# Minibinder substitutions against Synechococcales phosphoribulokinase

Target sequence: MDSQLERRFVQPLLAQLQLLGRRGQRAVLALNGPVGAGKSTMARVLQQRAAGLGLGLAVASIDDFYLPWEQRQRALEGNPFGVSRVPPGCHDVALALDCLDAWQAGGALRLPRFDKTLRGGLGDRSAEELVEAEVLLLEGWLLGCRSLGRESLATIQPPAGLNQEELAWLPHWDLALEAYQPLWQRCAKLWLLRPQSWQSPRRWRLQAEAKQRRRGEAWLPASELDRVVRASLCSLPPSLYQNPLLELASGYAVLDSRRRWIDGSWIGGSCVSSET

Starting binder sequence: MSRFEEILDKLVFRFVDEDLDGDDFDDDIDLEEFVRKKLPEFGYDDVTDEEIRELPRQMQRIIFF

Predicted starting complex, target first:
């Protein structure tokens, strides 16, 4: 891990997780970062460190909450990306809210899991995991993203890089975000990993796949990776849905093309941005 | 996966592997030249003219958006 990212983002994030744990309210902290940013690896590191500090930290991905296969395919029928997952509307938000309700009432945290190898590599929901936890870190590419509304979308200049069908579907994805708002409201804090350039997530996802292939792990063909990356970047164009989240964040880091820290801040501290 | 998709996959990940040491992808990279250079190295000697035109286009979309 980059030493500046460790010092200026990971350590303050861990400190906030400890603070939330001491409050005893079974809080959720949201970590938003694009595909390939390393948020799943960071979440595992945070969990290991939390355990060393006596903090019960659970970790979940928004992808763990994907709808079961048949429902997910119906939600995405006819989508312009040809994907079986990723865009808003394919997550089981009702299940997520039910899990949080039961946990915050004193029960165990009942986390669904998603197995990417099922359905010939397209993935499906697998067995749930029961976890005792004091704090939940929920990570995902779209955490905190808000609906703009049909009227606002009609007045904006079309985002660059989308074809006509993808543009025509923007109101569909925007409307689907409305169902997520109650889940976002359950998150006590929002922390952001941001690329300096929104060209980087595509590169990062390809690099991550190349490393998986070298390790002999399950992998996706380049054409399927393209569809998945396009789904994330084009269903919720970053200029409309991701960049505005900065004003809501309790902490953020800006990453260069090598995922190195170049800028950031958090509540209760300050960071020195990289020069030019 | 079709033969075209298999060739495309090899080209994309050869490009990614050669660039993994942390330099950004250069927008000035000539993908058509890259394809023409790498196809013989992979042992493909029966690729059609249409495929040679289409492979760089699909690589551009996948790598650079």
């Amino acid at each position: 891990m980059d030493s500046q990212l460790e010092r200026r983002f990971v350590q303050p994030l861990l400190a906030q997780l400890q603070l939330l744990g001491r409050r005893g309210q079974r809080a959720v902290l949201a970590l938003n970062g694009p595909v390939g940013a390393g948020k799943s690896t960071m979440a595992r590191v945070l969990q290991q460190r939390a355990a060393g500090l006596g903090l019960g930290l659970a970790v979940a991905s928004i992808d763990d909450f994907y709808l079961p296969w048949e429902q997910r395919q119906r939600a995405l029928e006819g989508n312009p990306f040809g994907v079986s997952r990723v865009p808003p509307g394919c997550h089981d938000v009702a299940l997520a809210l039910d899990c949080l309700d039961a946990w915050q009432a004193g029960g165990a945290l009942r986390l669904p899991r998603f197995d990417k190898t099922l359905r010939g590599g397209l993935g499906d929901r697998s067995a749930e995991e029961l976890v005792e936890a004091e704090v939940l870190l929920l990570e995902g590419w779209l955490l905190g993203c808000r609906s703009l509304g049909r009227e606002s979308l009609a007045t904006i200049q079309p985002p660059a890089g989308l074809n006509q069908e993808e543009l025509a579907w923007l109101p569909h994805w925007d409307l689907a975000l409305e169902a997520y708002q109650p889940l976002w409201q359950r998150c006590a804090k929002l922390w952001l990993l941001r690329p300096q350039s929104w060209q980087s997530p595509r590169r990062w996802r390809l690099q991550a796949e190349a490393k998986q292939r070298r390790r002999g792990e399950a992998w996706l063909p380049a054409s399927e990776l393209d569809r998945v990356v396009r789904a994330s970047l084009c269903s919720l164009p970053p200029s409309l849905y991701q960049n505005p989240l900065l004003e809501l964040a309790s902490g953020y880091a800006v990453l260069d093309s090598r995922r190195r820290w170049i800028d950031g801040s958090w509540i209760g501290g300050s960071c020195v941005s990289s020069e030019t | 996966m079709s033969r075209f998709e298999e060739i495309l996959d090899k080209l994309v990940f050869r490009f990614v592997d050669e660039d993994l040491d942390g330099d950004d992808f250069d927008d000035d990279i000539d993908l058509e030249e890259f394809v023409r250079k790498k196809l013989p190295e992979f042992g493909y000697d029966d690729v059609t003219d249409e495929e040679i035109r289409e492979l760089p286009r699909q690589m551009q979309r996948i790598i650079f958006f």

All structures and effects described here were computed, not measured by experiment.

## Leu20 to His

With Leu20 changed to His, the binder was predicted to bind worse than the reference, the best design so far and here the starting sequence. This loop position traded packing against target Gln207 for a backbone hydrogen bond to it, which apparently did not repay the lost nonpolar contact.

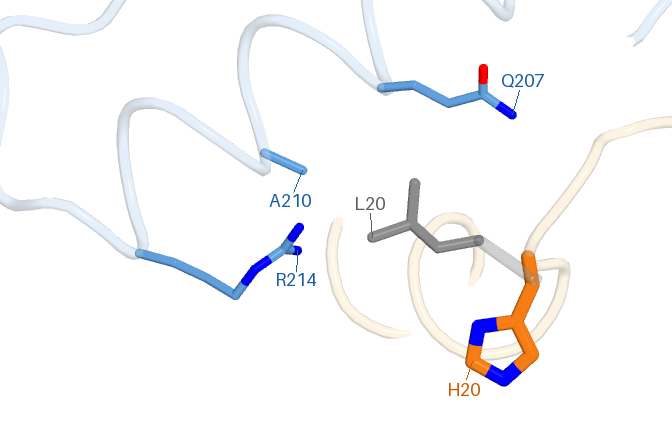
Leu20 to His near target Gln207, Ala210 and Arg214, with the old side chain gray, the new one orange and target residues blue. Dashes in these pictures mark polar contacts in a single prediction; a bond that most other predictions lack is treated as absent in the text.

## Phe13 to Trp

Phe13 to Trp left the modelled hold about as it was. The larger ring, on the first helix, kept Phe's contacts with target Leu206, Glu209, Ala210, Arg213, Ala222 and Leu225 and added Trp219. Binder Asp9 lost its salt bridge to target Arg213, perhaps offsetting the gains.

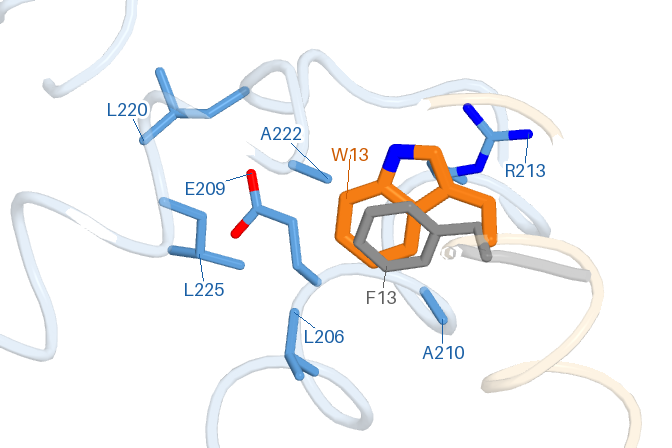
Phe13 to Trp among target Leu206, Glu209, Ala210, Arg213, Ala222 and Leu225.

## Asp9 to Ser

The Asp9 to Ser variant was expected to bind more avidly and became the reference. Ser gave up the salt bridge to target Arg213, kept a hydrogen bond to the Ala222 backbone and packed against Trp219. Binder Met1 and Glu5 also gained contacts along that target stretch, suggesting that a small, neutral residue let the first helix settle against it.

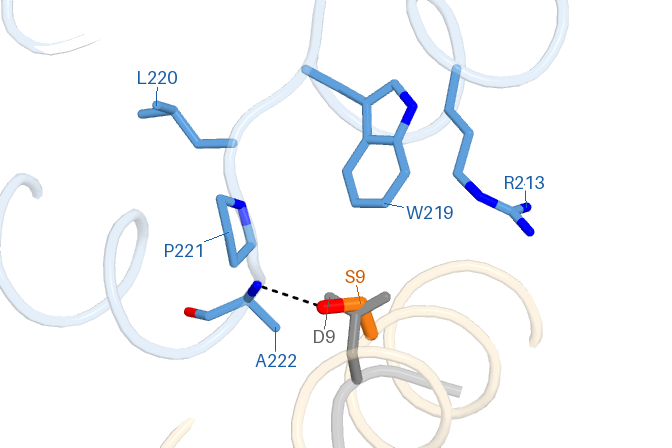
Asp9 to Ser beside target Arg213, Trp219, Pro221 and Ala222.

## Asp24 to Leu

With Asp24 changed to Leu, predicted binding was about the same. This loop Asp had only grazed target Arg203 and Leu made no lasting contact, so little seemed to depend on either.

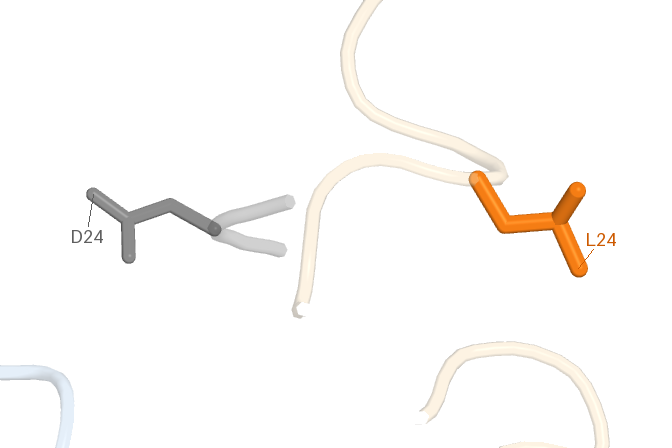
Asp24 to Leu, with the old binder laid onto the new pose and no target residue near enough to draw.

## Phe13 to Val and Phe25 to Asp

Phe13 to Val with Phe25 to Asp left the modelled hold far looser, and the binder could not be placed reliably. The pair removed one ring from the target patch around Ala210, Trp219 and Leu225 and another from target Arg203. Lost packing was a likely cause, though neither substitution was tested alone.

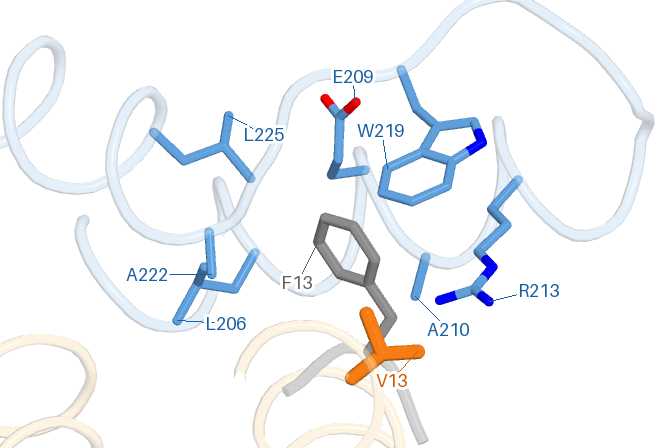
Phe13 to Val among target Glu209, Ala210, Arg213, Trp219 and Leu225.

## Phe65 to Gln

The Phe65 to Gln variant was expected to bind more avidly and was carried forward. The binder's last residue had lain against target Arg202 and now made a backbone hydrogen bond to it. A polar terminus may have suited this charged edge, although the bond did not persist in later models.

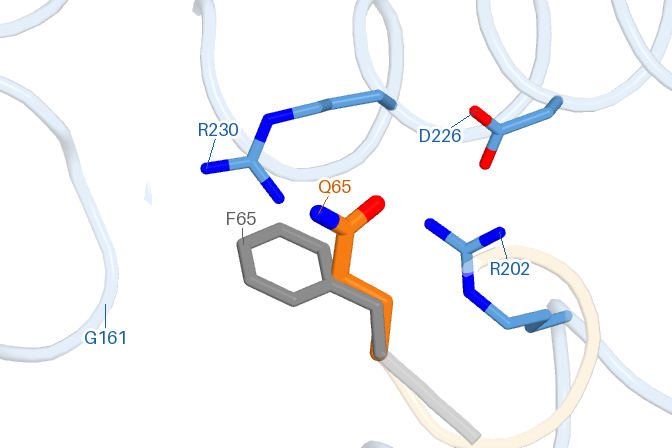
Phe65 to Gln near target Arg202, Asp226 and Arg230.

## Val12 to Trp

With Val12 changed to Trp, predicted binding was far worse and no dependable pose emerged. Val had packed from the first helix against target Ala222, where there was probably no room for an indole ring.

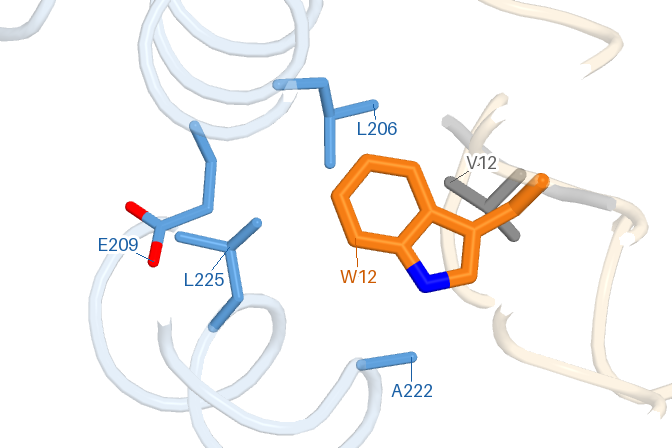
Val12 to Trp near target Leu206, Glu209, Ala222 and Leu225.

## Asp17 to Glu

Asp17 to Glu left the computed hold essentially unchanged. The longer acid, on the first helix, kept the salt bridge to target Arg214 and added packing against Ala210. The charge seemed to be served equally well at either length.

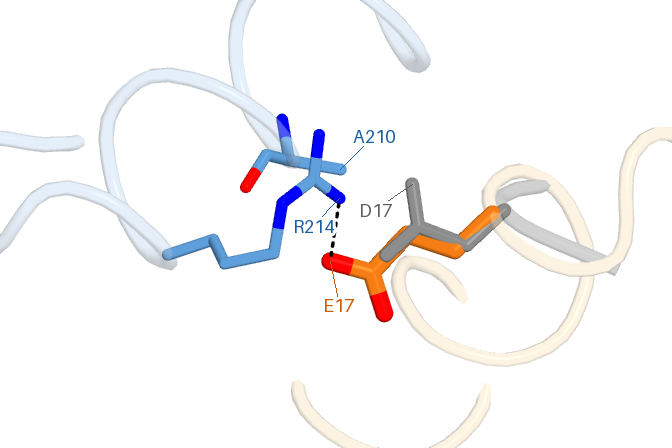
Asp17 to Glu beside target Ala210 and Arg214.

## Glu5 to Leu and Phe25 to Tyr

The variant combining Glu5 to Leu with Phe25 to Tyr was expected to bind less avidly. Glu5 had packed against target Pro221 and hydrogen-bonded to the Ala222 backbone and to Ser223, whereas Leu only brushed Ser223. Tyr25 largely lost its packing against target Arg203, so either substitution could have been responsible.

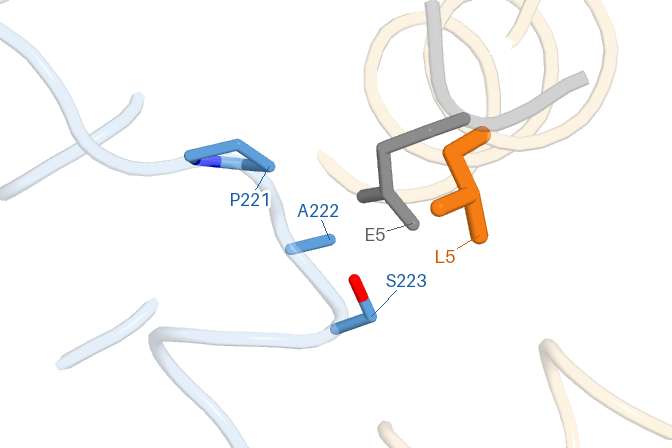
Glu5 to Leu beside target Pro221, Ala222 and Ser223.

## Arg61 to Leu and Ile62 to Phe

With Arg61 changed to Leu and Ile62 to Phe, predicted binding was far worse and the placement uncertain. On the third helix, Leu could not replace Arg's salt bridge to target Asp226. Phe may also have crowded the space Ile had filled among target Leu206, Ala222 and Asp226, but the effects were not separated.

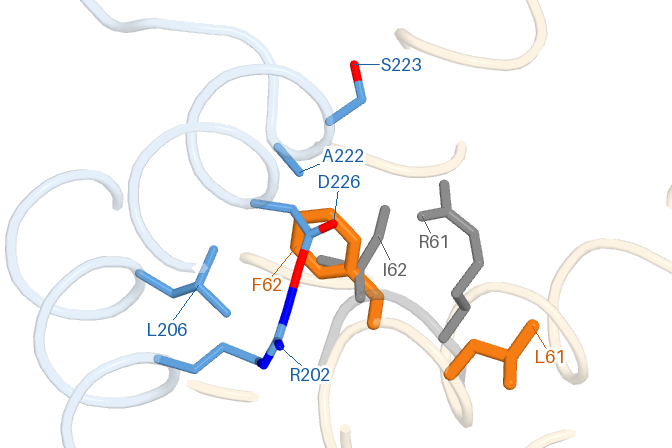
Arg61 to Leu and Ile62 to Phe near target Arg202, Leu206, Ala222 and Asp226.

## Asp19 to Tyr and Ile62 to Glu

Asp19 to Tyr with Ile62 to Glu left the modelled hold far looser, without a trustworthy pose. The first removed a loop salt bridge to target Arg203, and the second put an acid where Ile had packed beside target Asp226. Lost attraction, new repulsion or both could have explained it.

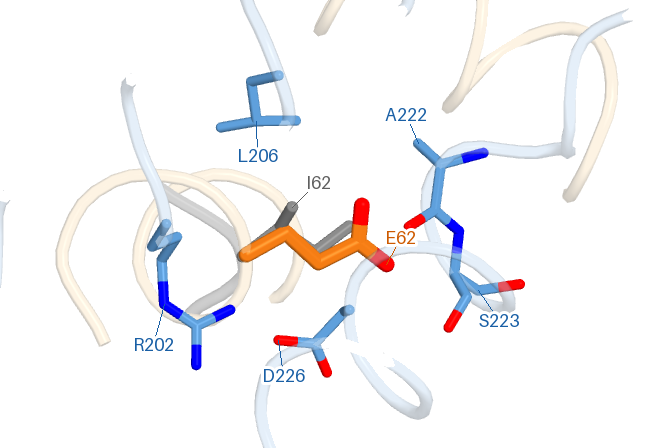
Ile62 to Glu near target Arg202, Leu206, Ala222 and Asp226.

## Leu31 to Phe and Arg61 to Lys

The variant combining Leu31 to Phe with Arg61 to Lys was expected to bind about as avidly as the reference. Position 31, on the second helix, had no consistent target contact either way. Lys kept the salt bridge to target Asp226, suggesting that either basic residue would serve.

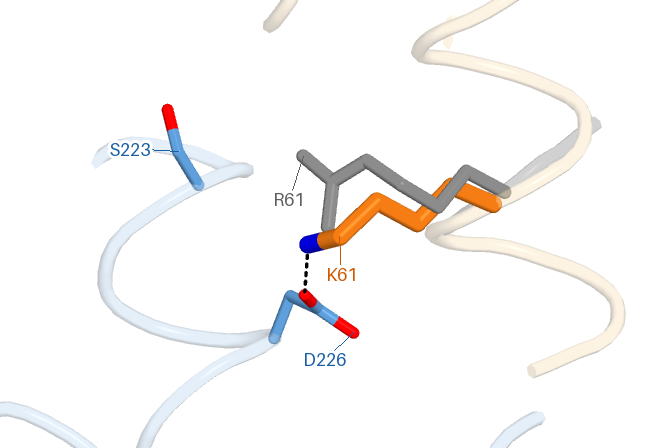
Arg61 to Lys beside target Ser223 and Asp226.

## Phe64 to Tyr

With Phe64 changed to Tyr, predicted binding was about the same. On the third helix, Phe had skimmed target Arg202, and Tyr added only glancing contacts with Gln199 and Arg203.

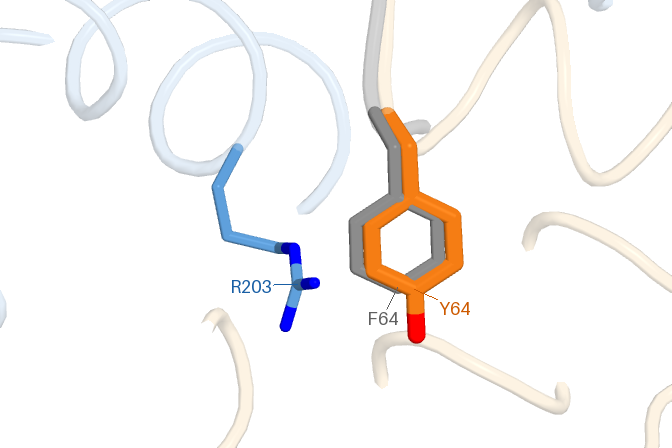
Phe64 to Tyr near target Arg203.

## Leu20 to Tyr

Leu20 to Tyr left the computed hold much as it was. In this reference Leu only grazed target Arg203, while Tyr packed against Gln207. Unlike His earlier, Tyr offered packing there, but it brought no evident gain.

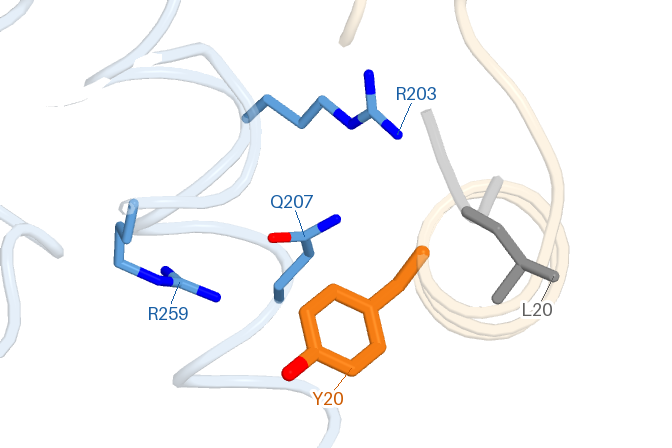
Leu20 to Tyr near target Arg203, Gln207 and Arg259.

## Lys10 to Asp and Phe13 to Tyr

The variant combining Lys10 to Asp with Phe13 to Tyr was expected to bind more avidly and became the reference. Lys had held a positive charge close to target Arg213, and Asp formed a salt bridge instead. Tyr kept the ring's packing, touched target Ala222 and hydrogen-bonded to the Leu220 backbone, presumably through its hydroxyl. Both looked favorable, but neither could be credited alone.

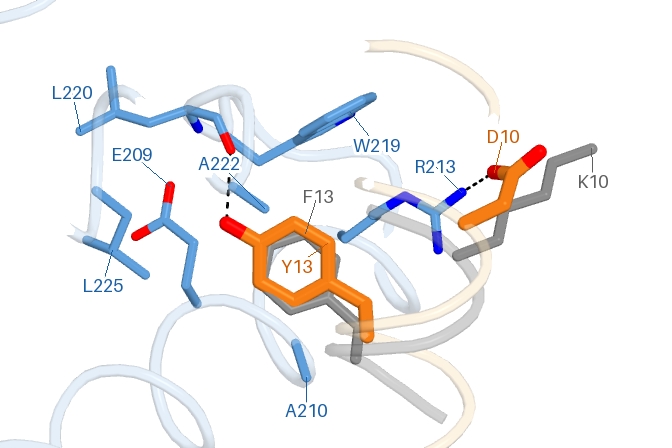
Lys10 to Asp and Phe13 to Tyr near target Glu209, Arg213, Trp219, Leu220 and Leu225.

## Ser9 to Asp

With Ser9 changed back to Asp, predicted binding was far worse. Asp still touched target Trp219 and bonded to the Ala222 backbone, but did not recover its salt bridge to Arg213. Binder Met1 and Glu5 lost the contacts they had gained with Ser, again suggesting that Asp hindered the seating of the helix. A second acid beside binder Asp10 may have added to the cost.

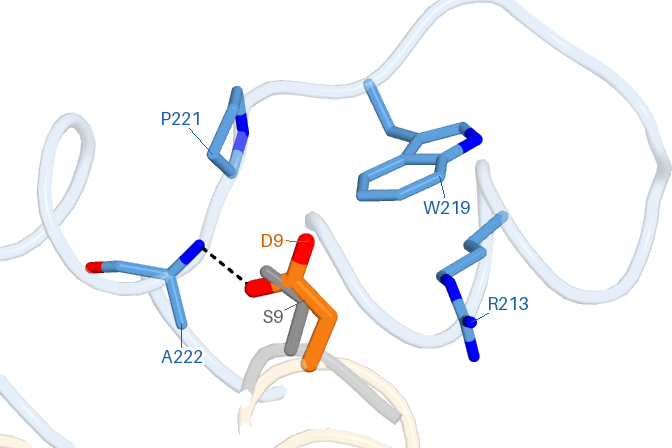
Ser9 to Asp beside target Arg213, Trp219, Pro221 and Ala222.

## Phe25 to Trp

Phe25 to Trp left the modelled hold about the same. Both rings packed from the loop against target Arg203, and the extra bulk found no new partner.

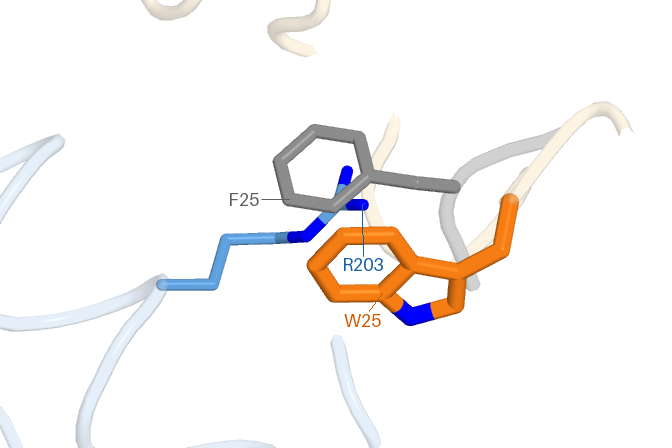
Phe25 to Trp beside target Arg203.

## The final design

The best design carried Asp9 to Ser, Lys10 to Asp, Phe13 to Tyr and Phe65 to Gln. It was predicted to bind far better than the start, with a confidently modelled interface.

Final binder sequence: MSRFEEILSDLVYRFVDEDLDGDDFDDDIDLEEFVRKKLPEFGYDDVTDEEIRELPRQMQRIIFQ

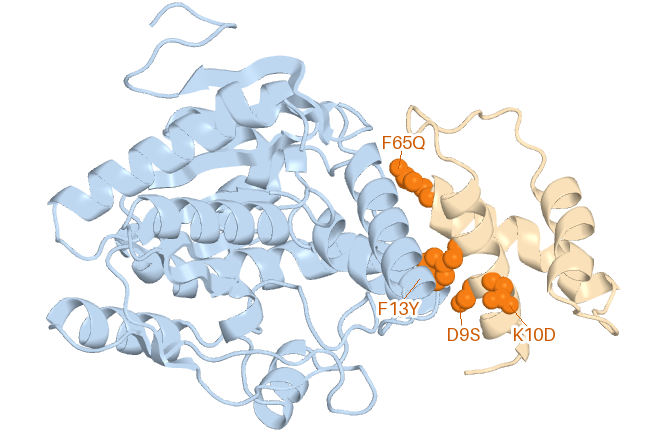
The final complex, with the target pale blue, the binder pale orange and side chains that differ from the start as orange spheres.

## What the predictions favored

The binder's first helix carried much of the interface. The predictions favored an aromatic ring at binder position 13, against target Ala210, Trp219 and Leu225, with Tyr also reaching the Leu220 backbone. They favored small, neutral Ser at 9 and compact Val at 12 beside target Ala222, and a hydrogen-bonding Glu at 5 facing Ser223.

Around this center, the best model paired acids at binder positions 10, 17 and 19 with target Arg213, Arg214 and Arg203, and a base at 61 with Asp226. It kept Ile at 62 and a ring at 25, and did better with Gln than Phe at 65. Several of these preferences rested on paired substitutions and were less certain.

The clearest things to avoid were Asp at binder position 9, Trp at 12 and, less severely, His at 20. Shrinking the ring at 13 or replacing Ile62 with Phe or Glu also looked risky, though each was tried only in combination. Extra bulk at 25 or 64 brought no predicted benefit.